An exposed tryptophan, set on a strand among hydrophobic and charged neighbours, is the most distinctive residue of this site. The target is a bacterial sensory transduction regulator from Corynebacterium, and the binder is a nanobody. All structures and outcomes here are computed, and none is measured.

Target sequence: MGLATITAQRLRDVAYALGGNISHDEAVTRIWFDTVVIECQYFEEQQVLDIHGIWRPLIRGPIQNEVIAAVHDYNRNYLEPDLIFEFEETHALIVGGRCALACASGLSDVQLADFMSQSIDFIRSAIAALEEEFPELIVMEER

Starting nanobody: QVQLQESGGGLVQAGGSLRLSCAASGNSFGLDVMGWYRQAPGKEREFVAAIYSDGDAFYADSVKGRFTISRDNAKNTVYLQMNSLKPEDTAVYYCASYYGRYWGQGTQVTVSS

A model of the two together, with the target as the first chain:
């Protein structure tokens, strides 16, 4: 099994093999969990495979500062994923996690499936740690 | 997957009212936050209003007091009641969900003076 170029179709194929609630557009494959959505995309110009998870809670109010501190603390103690955050126009905080791989030479099917599976596990584990620390955020976002 | 369908646009005179609807379907996560953006010709798309699944609502300053966003969670439908319309409200109005990652096709609102 030789190396092949990463394509949106290969990402879809791996996602469907992993199972779960899958959707996609032309470039992005999404895997939906209860409190995290995983977005998989290959950026052709940068030659980077990107696995990005978005945590469901929209975080409002003073708790934002505690969540930001937890994100920084996680990143100091763990190599994967990179936890990230941004503010929406409503001033809500959105938190996610990212794993990326430079893969200009492409990946075999096994390598691609392994990277996607491992990245999803890293992101979900990091999000689970945040959920354990901030259980009040989950109740608001699970309906 | 999330799908959005706007309706209710049209031509209205200044000072009039119009009610937009957005019927949504798909993943409940993707429907937690729904809202409206608008784009006038030659301008960048701008935020109008958003509403969370718990009913909490947010508005751009330019529409506060004139527009009201609401949602019917049983029908997965979001409404934008637009009162005291002005010519500068003329735009294509887009329904959006999941932090703006899903967009409807847009509905034209034209306010004549």
């Amino acid at each position: 099994m030789g190396l092949a170029t990463i394509t949106a179709q290969r990402l879809r194929d791996v996602a469907y093999a992993l199972g779960g609630n899958i959707s996609h557009d032309e470039a992005v494959t999404r895997i939906w969990f209860d409190t995290v959505v995983i977005e998989c995309q290959y950026f052709e110009e940068q030659q980077v495979l990107d696995i990005h998870g978005i945590w469901r809670p929209l975080i409002r109010g003073p708790i934002q500062n505690e969540v930001i501190a937890a994100v920084h603390d996680y990143n100091r103690n763990y190599l994967e994923p990179d936890l990230i955050f941004e503010f929406e126009e409503t001033h809500a905080l959105i938190v996610g996690g990212r794993c990326a791989l430079a893969c200009a030479s492409g990946l075999s099917d096994v390598q691609l499936a392994d990277f996607m599976s491992q990245s999803i596990d890293f992101i979900r584990s990091a999000i689970a740690a945040l959920e354990e620390e901030f259980p009040e955020l989950i109740v608001m976002e699970e309906r | 997957q999330v799908q959005l369908q706007e309706s209710g646009g049209g031509l209205v005179q200044a000072g009039g009212s119009l009610r937009l609807s957005c019927a949504a379907s798909g993943n409940s996560f993707g429907l937690d936050v729904m809202g409206w953006y608008r784009q006038a010709p030659g301008k960048e798309r701008e935020f109008v209003a958003a509403i969370y699944s718990d009913g909490d609502a947010f508005y751009a300053d330019s529409v506060k007091g004139r527009f009201t966003i609401s949602r019917d969670n049983a029908k997965n439908t979001v409404y934008l009641q637009m009162n005291s319309l002005k010519p500068e409200d003329t735009a294509v109005y887009y329904c959006a969900s999941y932090y703006g990652r899903y967009w409807g096709q847009g509905t034209q609102v034209t306010v004549s003076s």

Numbering runs sequentially along each chain, without an antibody scheme. At the start, the binder's CDR1 lies against the target's W32 and R56, its CDR2 faces L58 and R60, and its CDR3 stretches from W32 past I54 to I94. Each variant is built on the current lead, the best design so far, and compared with it.

For this binder, Y98→R is predicted to hinder binding severely. In CDR3, Y98 rests against the target's W32, V37 and I54, whereas the arginine variant has no reliable placement. A charged group is probably a poor substitute for an aromatic ring on so nonpolar a patch.

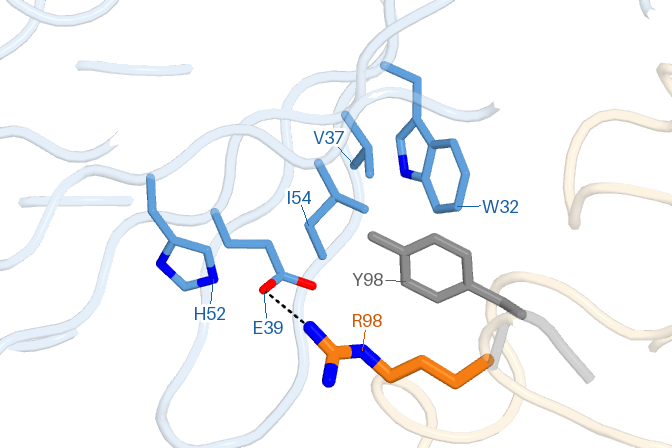
Y98→R near target W32, V37 and I54, with the old side chain gray, the new one orange and target residues blue. The close-ups each come from a single predicted structure, whose polar contacts are dashed; a bond that most other predictions lack is treated as absent in the text.

On this prediction, Y99→H would make binding weaker. This CDR3 tyrosine hydrogen-bonds to the backbone of target R56 and touches L58, E88 and I94. Histidine's position is uncertain, but its smaller, more polar ring may cover the leucine and isoleucine less well.

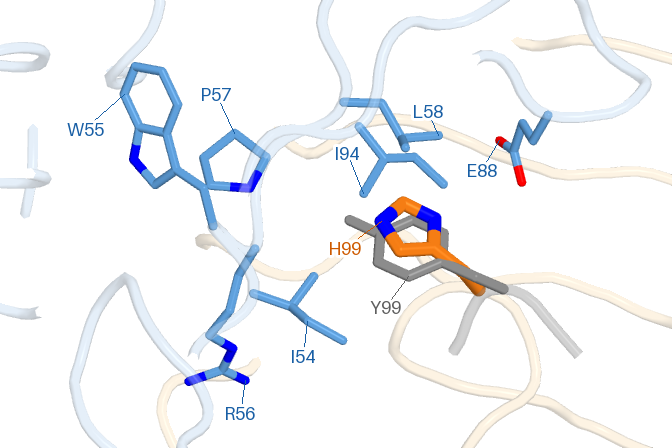
Y99→H beside target R56, L58, E88 and I94.

With Y52→R, the modelled complex is likely much looser than with the current lead. Y52 in CDR2 lies against the target's L58 and R60 and hydrogen-bonds to T90. No dependable arrangement emerges for arginine, whose positive charge would plausibly repel R60.

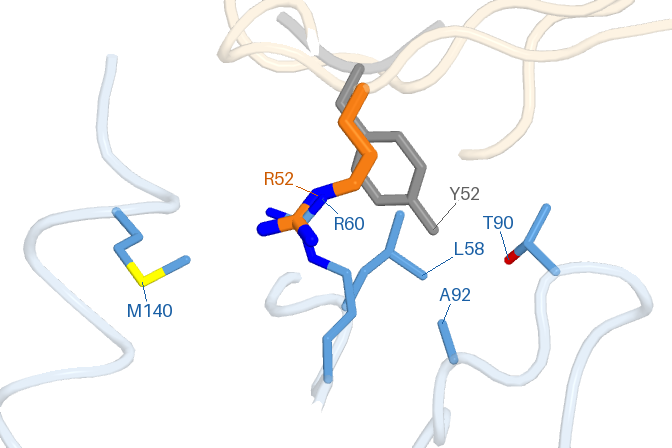
Y52→R laid onto the earlier pose, near target L58, R60 and T90.

The computed effect of D32→N on binding is strongly detrimental. D32 in CDR1 forms a salt bridge with target R56. Asparagine keeps nearly the same shape without the charge, so the lost ion pair is the likely cause, although the variant's own contacts are unresolved.

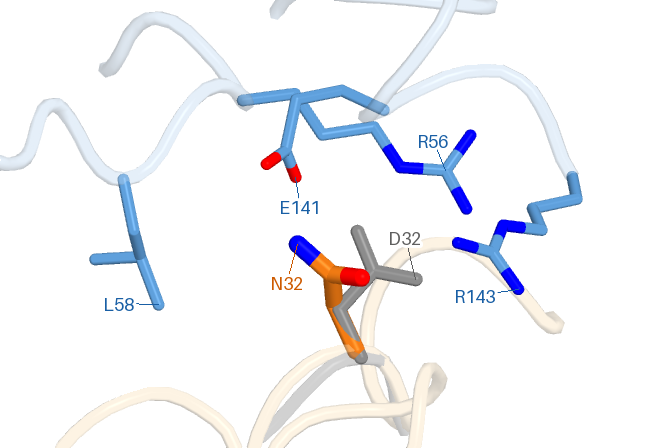
D32→N laid onto the earlier pose, near target R56, L58 and R143.

Predicted affinity for the Y52→E variant goes up. Glutamate gives up the hydrogen bond to target T90, stays against L58 and forms a salt bridge with R60. The binder's D54 and D56 lose their own bridges to that arginine, while its F58 and F47 gain contact with target R60 and T90, respectively. Set beside the arginine result, this suggests that position 52 responds to the charge of R60. The variant becomes the current lead.

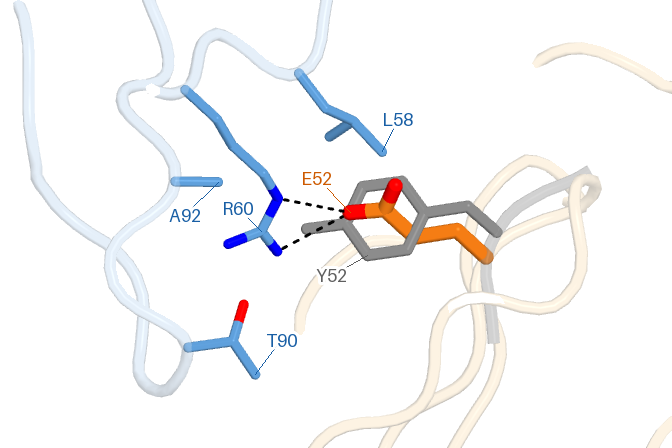
Y52→E beside target L58, R60 and T90.

R101→K is expected to hinder this binder's binding greatly. R101 in CDR3 pairs with target E39 and leans on I54, and the lysine variant cannot be placed with confidence. Since the charge is preserved, arginine's reach or its flat, hydrogen-bonding head may be what matters.

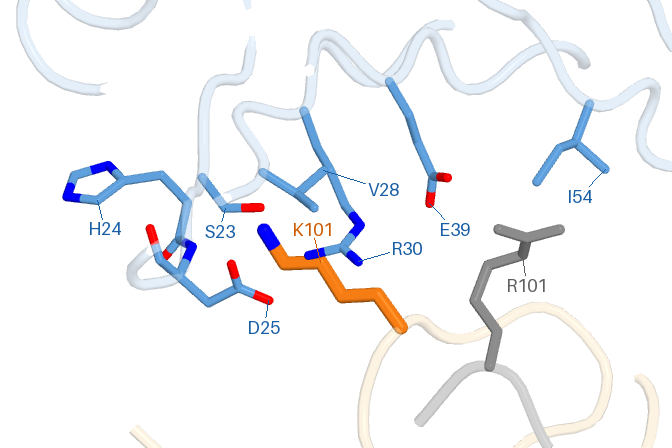
R101→K laid onto the earlier pose, near target R30, E39 and I54.

As modelled, G30→A would leave binding about the same. This CDR1 glycine only grazes target W32, and alanine's methyl group settles against the ring. The added contact brings no clear benefit, so the current lead keeps glycine.

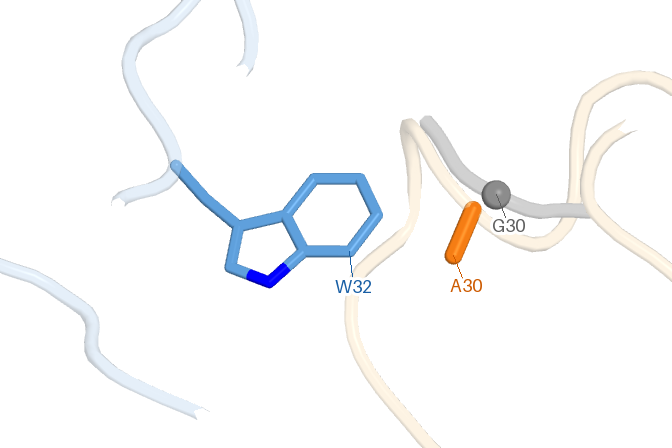
G30→A beside target W32.

The predicted complex bearing F29→V is likely far looser than that of the current lead. F29 in CDR1 nestles among the target's W32, T35, V36, V37 and R56. Valine, which yields no trustworthy pose, is also hydrophobic but probably too short to span these residues.

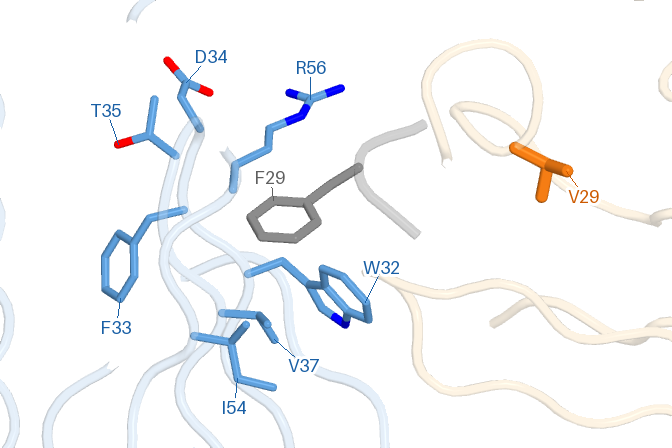
F29→V laid onto the earlier pose, near target W32, T35, V37 and R56.

The predicted effect of G30→W + R101→S on binding is very unfavorable. Serine cannot reproduce arginine's salt bridge to target E39, and tryptophan adds great bulk where glycine skims target W32. The new contacts are uncertain, and the two changes cannot be judged separately.

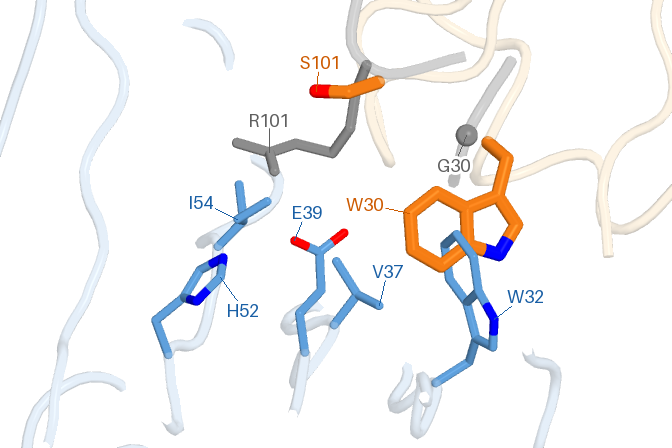
G30→W + R101→S laid onto the earlier pose, near target W32, E39 and I54.

Predicted affinity for the G30→R variant goes down sharply. Glycine has little contact to lose and the variant has no settled placement, so contacts do not explain the drop. As alanine is tolerated, arginine's size or charge may be the difficulty.

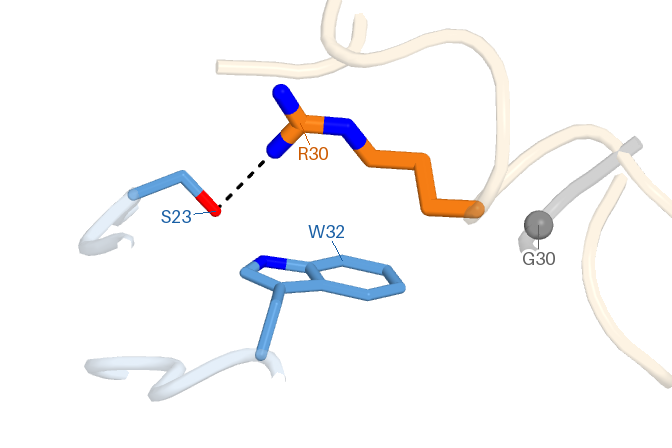
G30→R near target S23 and W32.

For this binder, F29→T is computed to hinder binding badly. Threonine is about the size of valine but more polar, and it too leaves the pose in doubt. Both results suggest that the patch between target W32 and R56 needs a large nonpolar side chain.

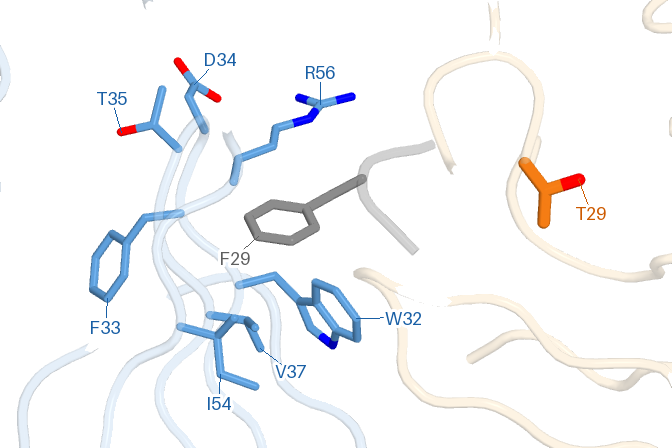
F29→T laid onto the earlier pose, near target W32, V37 and R56.

On this prediction, N27→D + F29→N would make binding much weaker. Both original CDR1 residues touch target W32, and their replacements cannot be located reliably. Losing the phenyl ring may be enough, given the other changes at position 29, so the effect of N27→D remains unknown.

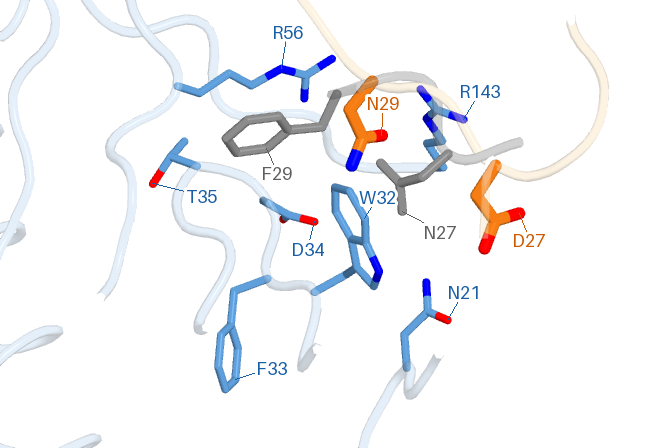
N27→D + F29→N laid onto the earlier pose, near target N21, W32 and R56.

With Y98→W + Y99→F, the modelled complex is likely tighter than with the current lead. In the lead, Y98 touches target I54 and hydrogen-bonds to the backbone of W55. Tryptophan loses that bond but spreads across I54, R56 and L58. At binder position 99, phenylalanine keeps the contacts with target L58, E88 and I94 and adds T90. Broader nonpolar coverage may explain the gain, though neither change can claim it alone. Both are carried forward.

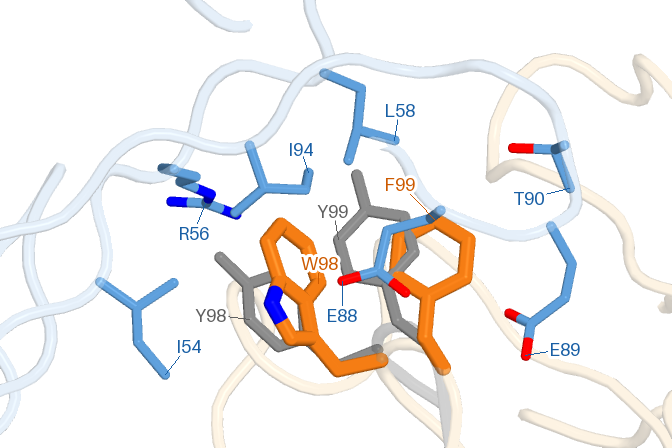
Y98→W + Y99→F beside target I54, R56, L58, T90 and I94.

The expected effect of G30→F + F99→R on binding is highly detrimental. One change adds bulk near target W32, and the other puts a charge where a ring covers target L58 and I94. With no credible pose, this variant alone cannot tell us which matters more.

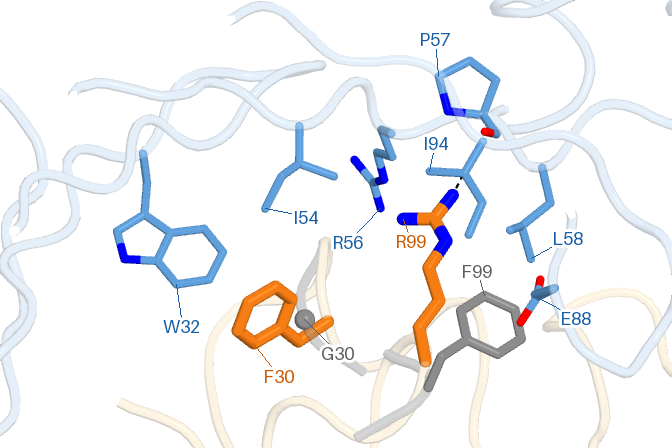
G30→F + F99→R near target W32, L58, E88 and I94.

Predicted affinity for the Y102→M variant falls steeply. Y102 in CDR3 hydrogen-bonds to target R30 and lies against both R30 and W32. Methionine's placement is unclear, but it has neither the hydroxyl nor the flat ring, and either loss could be costly.

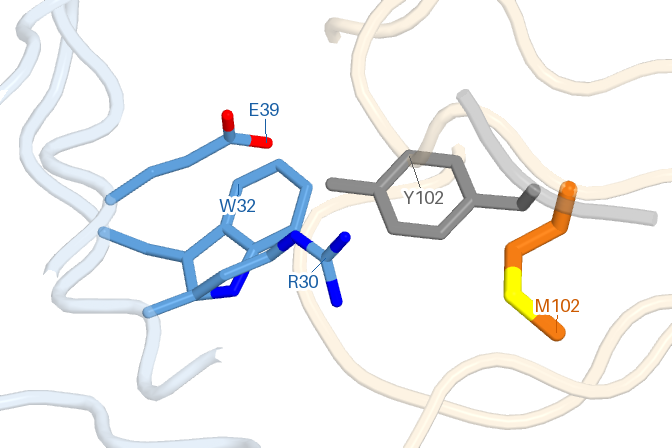
Y102→M near target R30, W32 and E39.

On its own, F99→R is predicted to hinder binding greatly. Arginine still touches target L58 and I94 and gains a hydrogen bond to the R56 backbone, but it loses E88 and T90. The binder shifts, and its W98 leaves target R56 and L58 for V37. The new bond apparently cannot repay the disturbed packing, and this change could suffice to explain the earlier double variant.

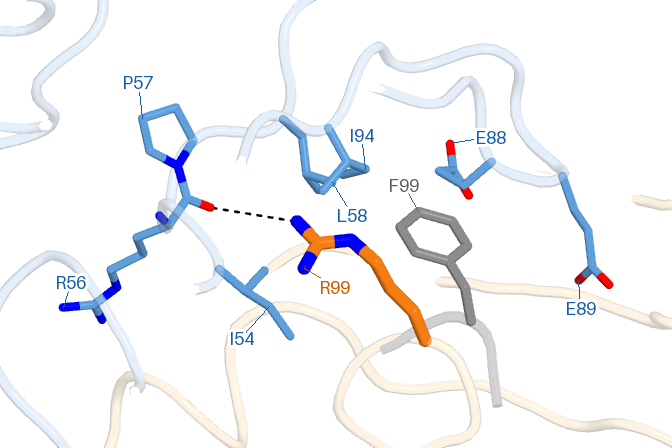
F99→R beside target R56, L58, E88 and I94.

By this calculation, S53→Y would make binding stronger. S53 in CDR2 has no lasting contact with the target, whereas tyrosine reaches target R143. The binder's D32 also gains a salt bridge to R143, while its S28 loses a hydrogen bond to target R56. Aromatic rings pair well with arginine, and this one may hold R143 within reach of the aspartate. The change joins the current lead.

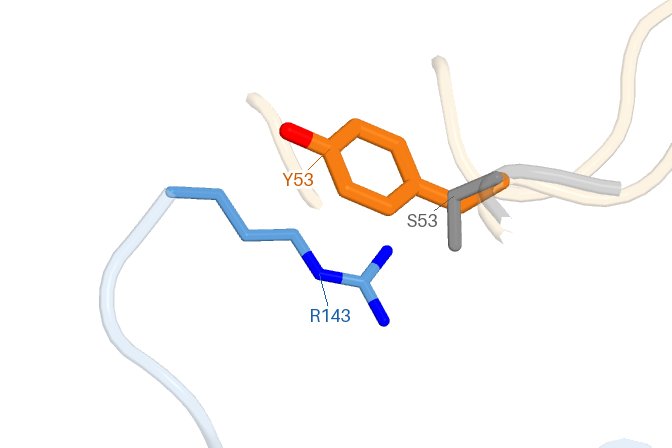
S53→Y beside target R143.

The computed complex bearing F29→Y + Y53→Q is likely much looser than that of the current lead. Tyrosine keeps all the contacts of F29 and adds target D34, but glutamine lets go of target R143. The binder's D32 also loses R143, its Q1 loses a hydrogen bond to target R30, and its F47 parts from target T90. These losses may be responsible, as may a new hydroxyl in a snug site, and the two changes cannot be separated.

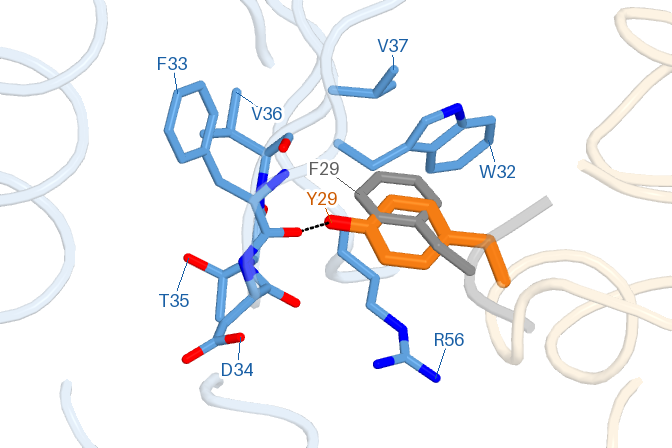
F29→Y beside target W32, D34, V37 and R56.

The best design overall carries Y52→E + S53→Y + Y98→W + Y99→F. It is predicted to bind far better than the starting nanobody, and its interface is modelled with confidence.

Final nanobody: QVQLQESGGGLVQAGGSLRLSCAASGNSFGLDVMGWYRQAPGKEREFVAAIEYDGDAFYADSVKGRFTISRDNAKNTVYLQMNSLKPEDTAVYYCASWFGRYWGQGTQVTVSS

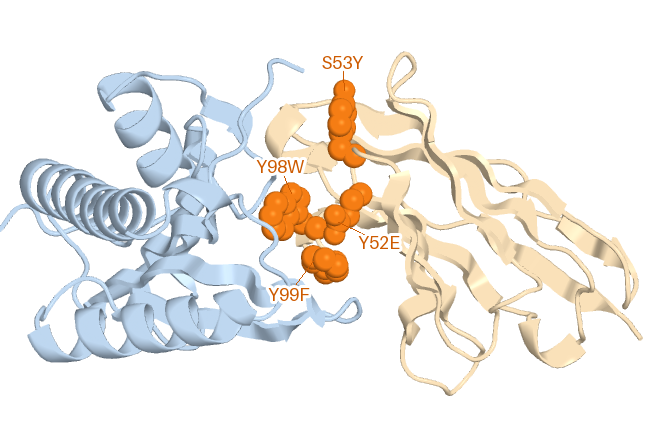
The whole final complex, with the target pale blue, the binder pale orange and the side chains that differ from the start as orange spheres.

Against this target, the predictions favor an aromatic core bordered by matched charges. The core takes phenylalanine at binder position 29, against target W32 and V37, and the pair W98 and F99 over target I54, L58 and I94. Tyrosines suit binder positions 102 and 53, beside target R30 and R143. Acidic side chains are favored at positions 32 and 52, facing target R56 and R60. Arginine is preferred to lysine at 101, although in the final model it touches target I54 without bridging to E39.

The predictions argue against small side chains at binder position 29, histidine at 99, methionine at 102, removing the charge at 32, and arginine at 30, 52, 98 or 99.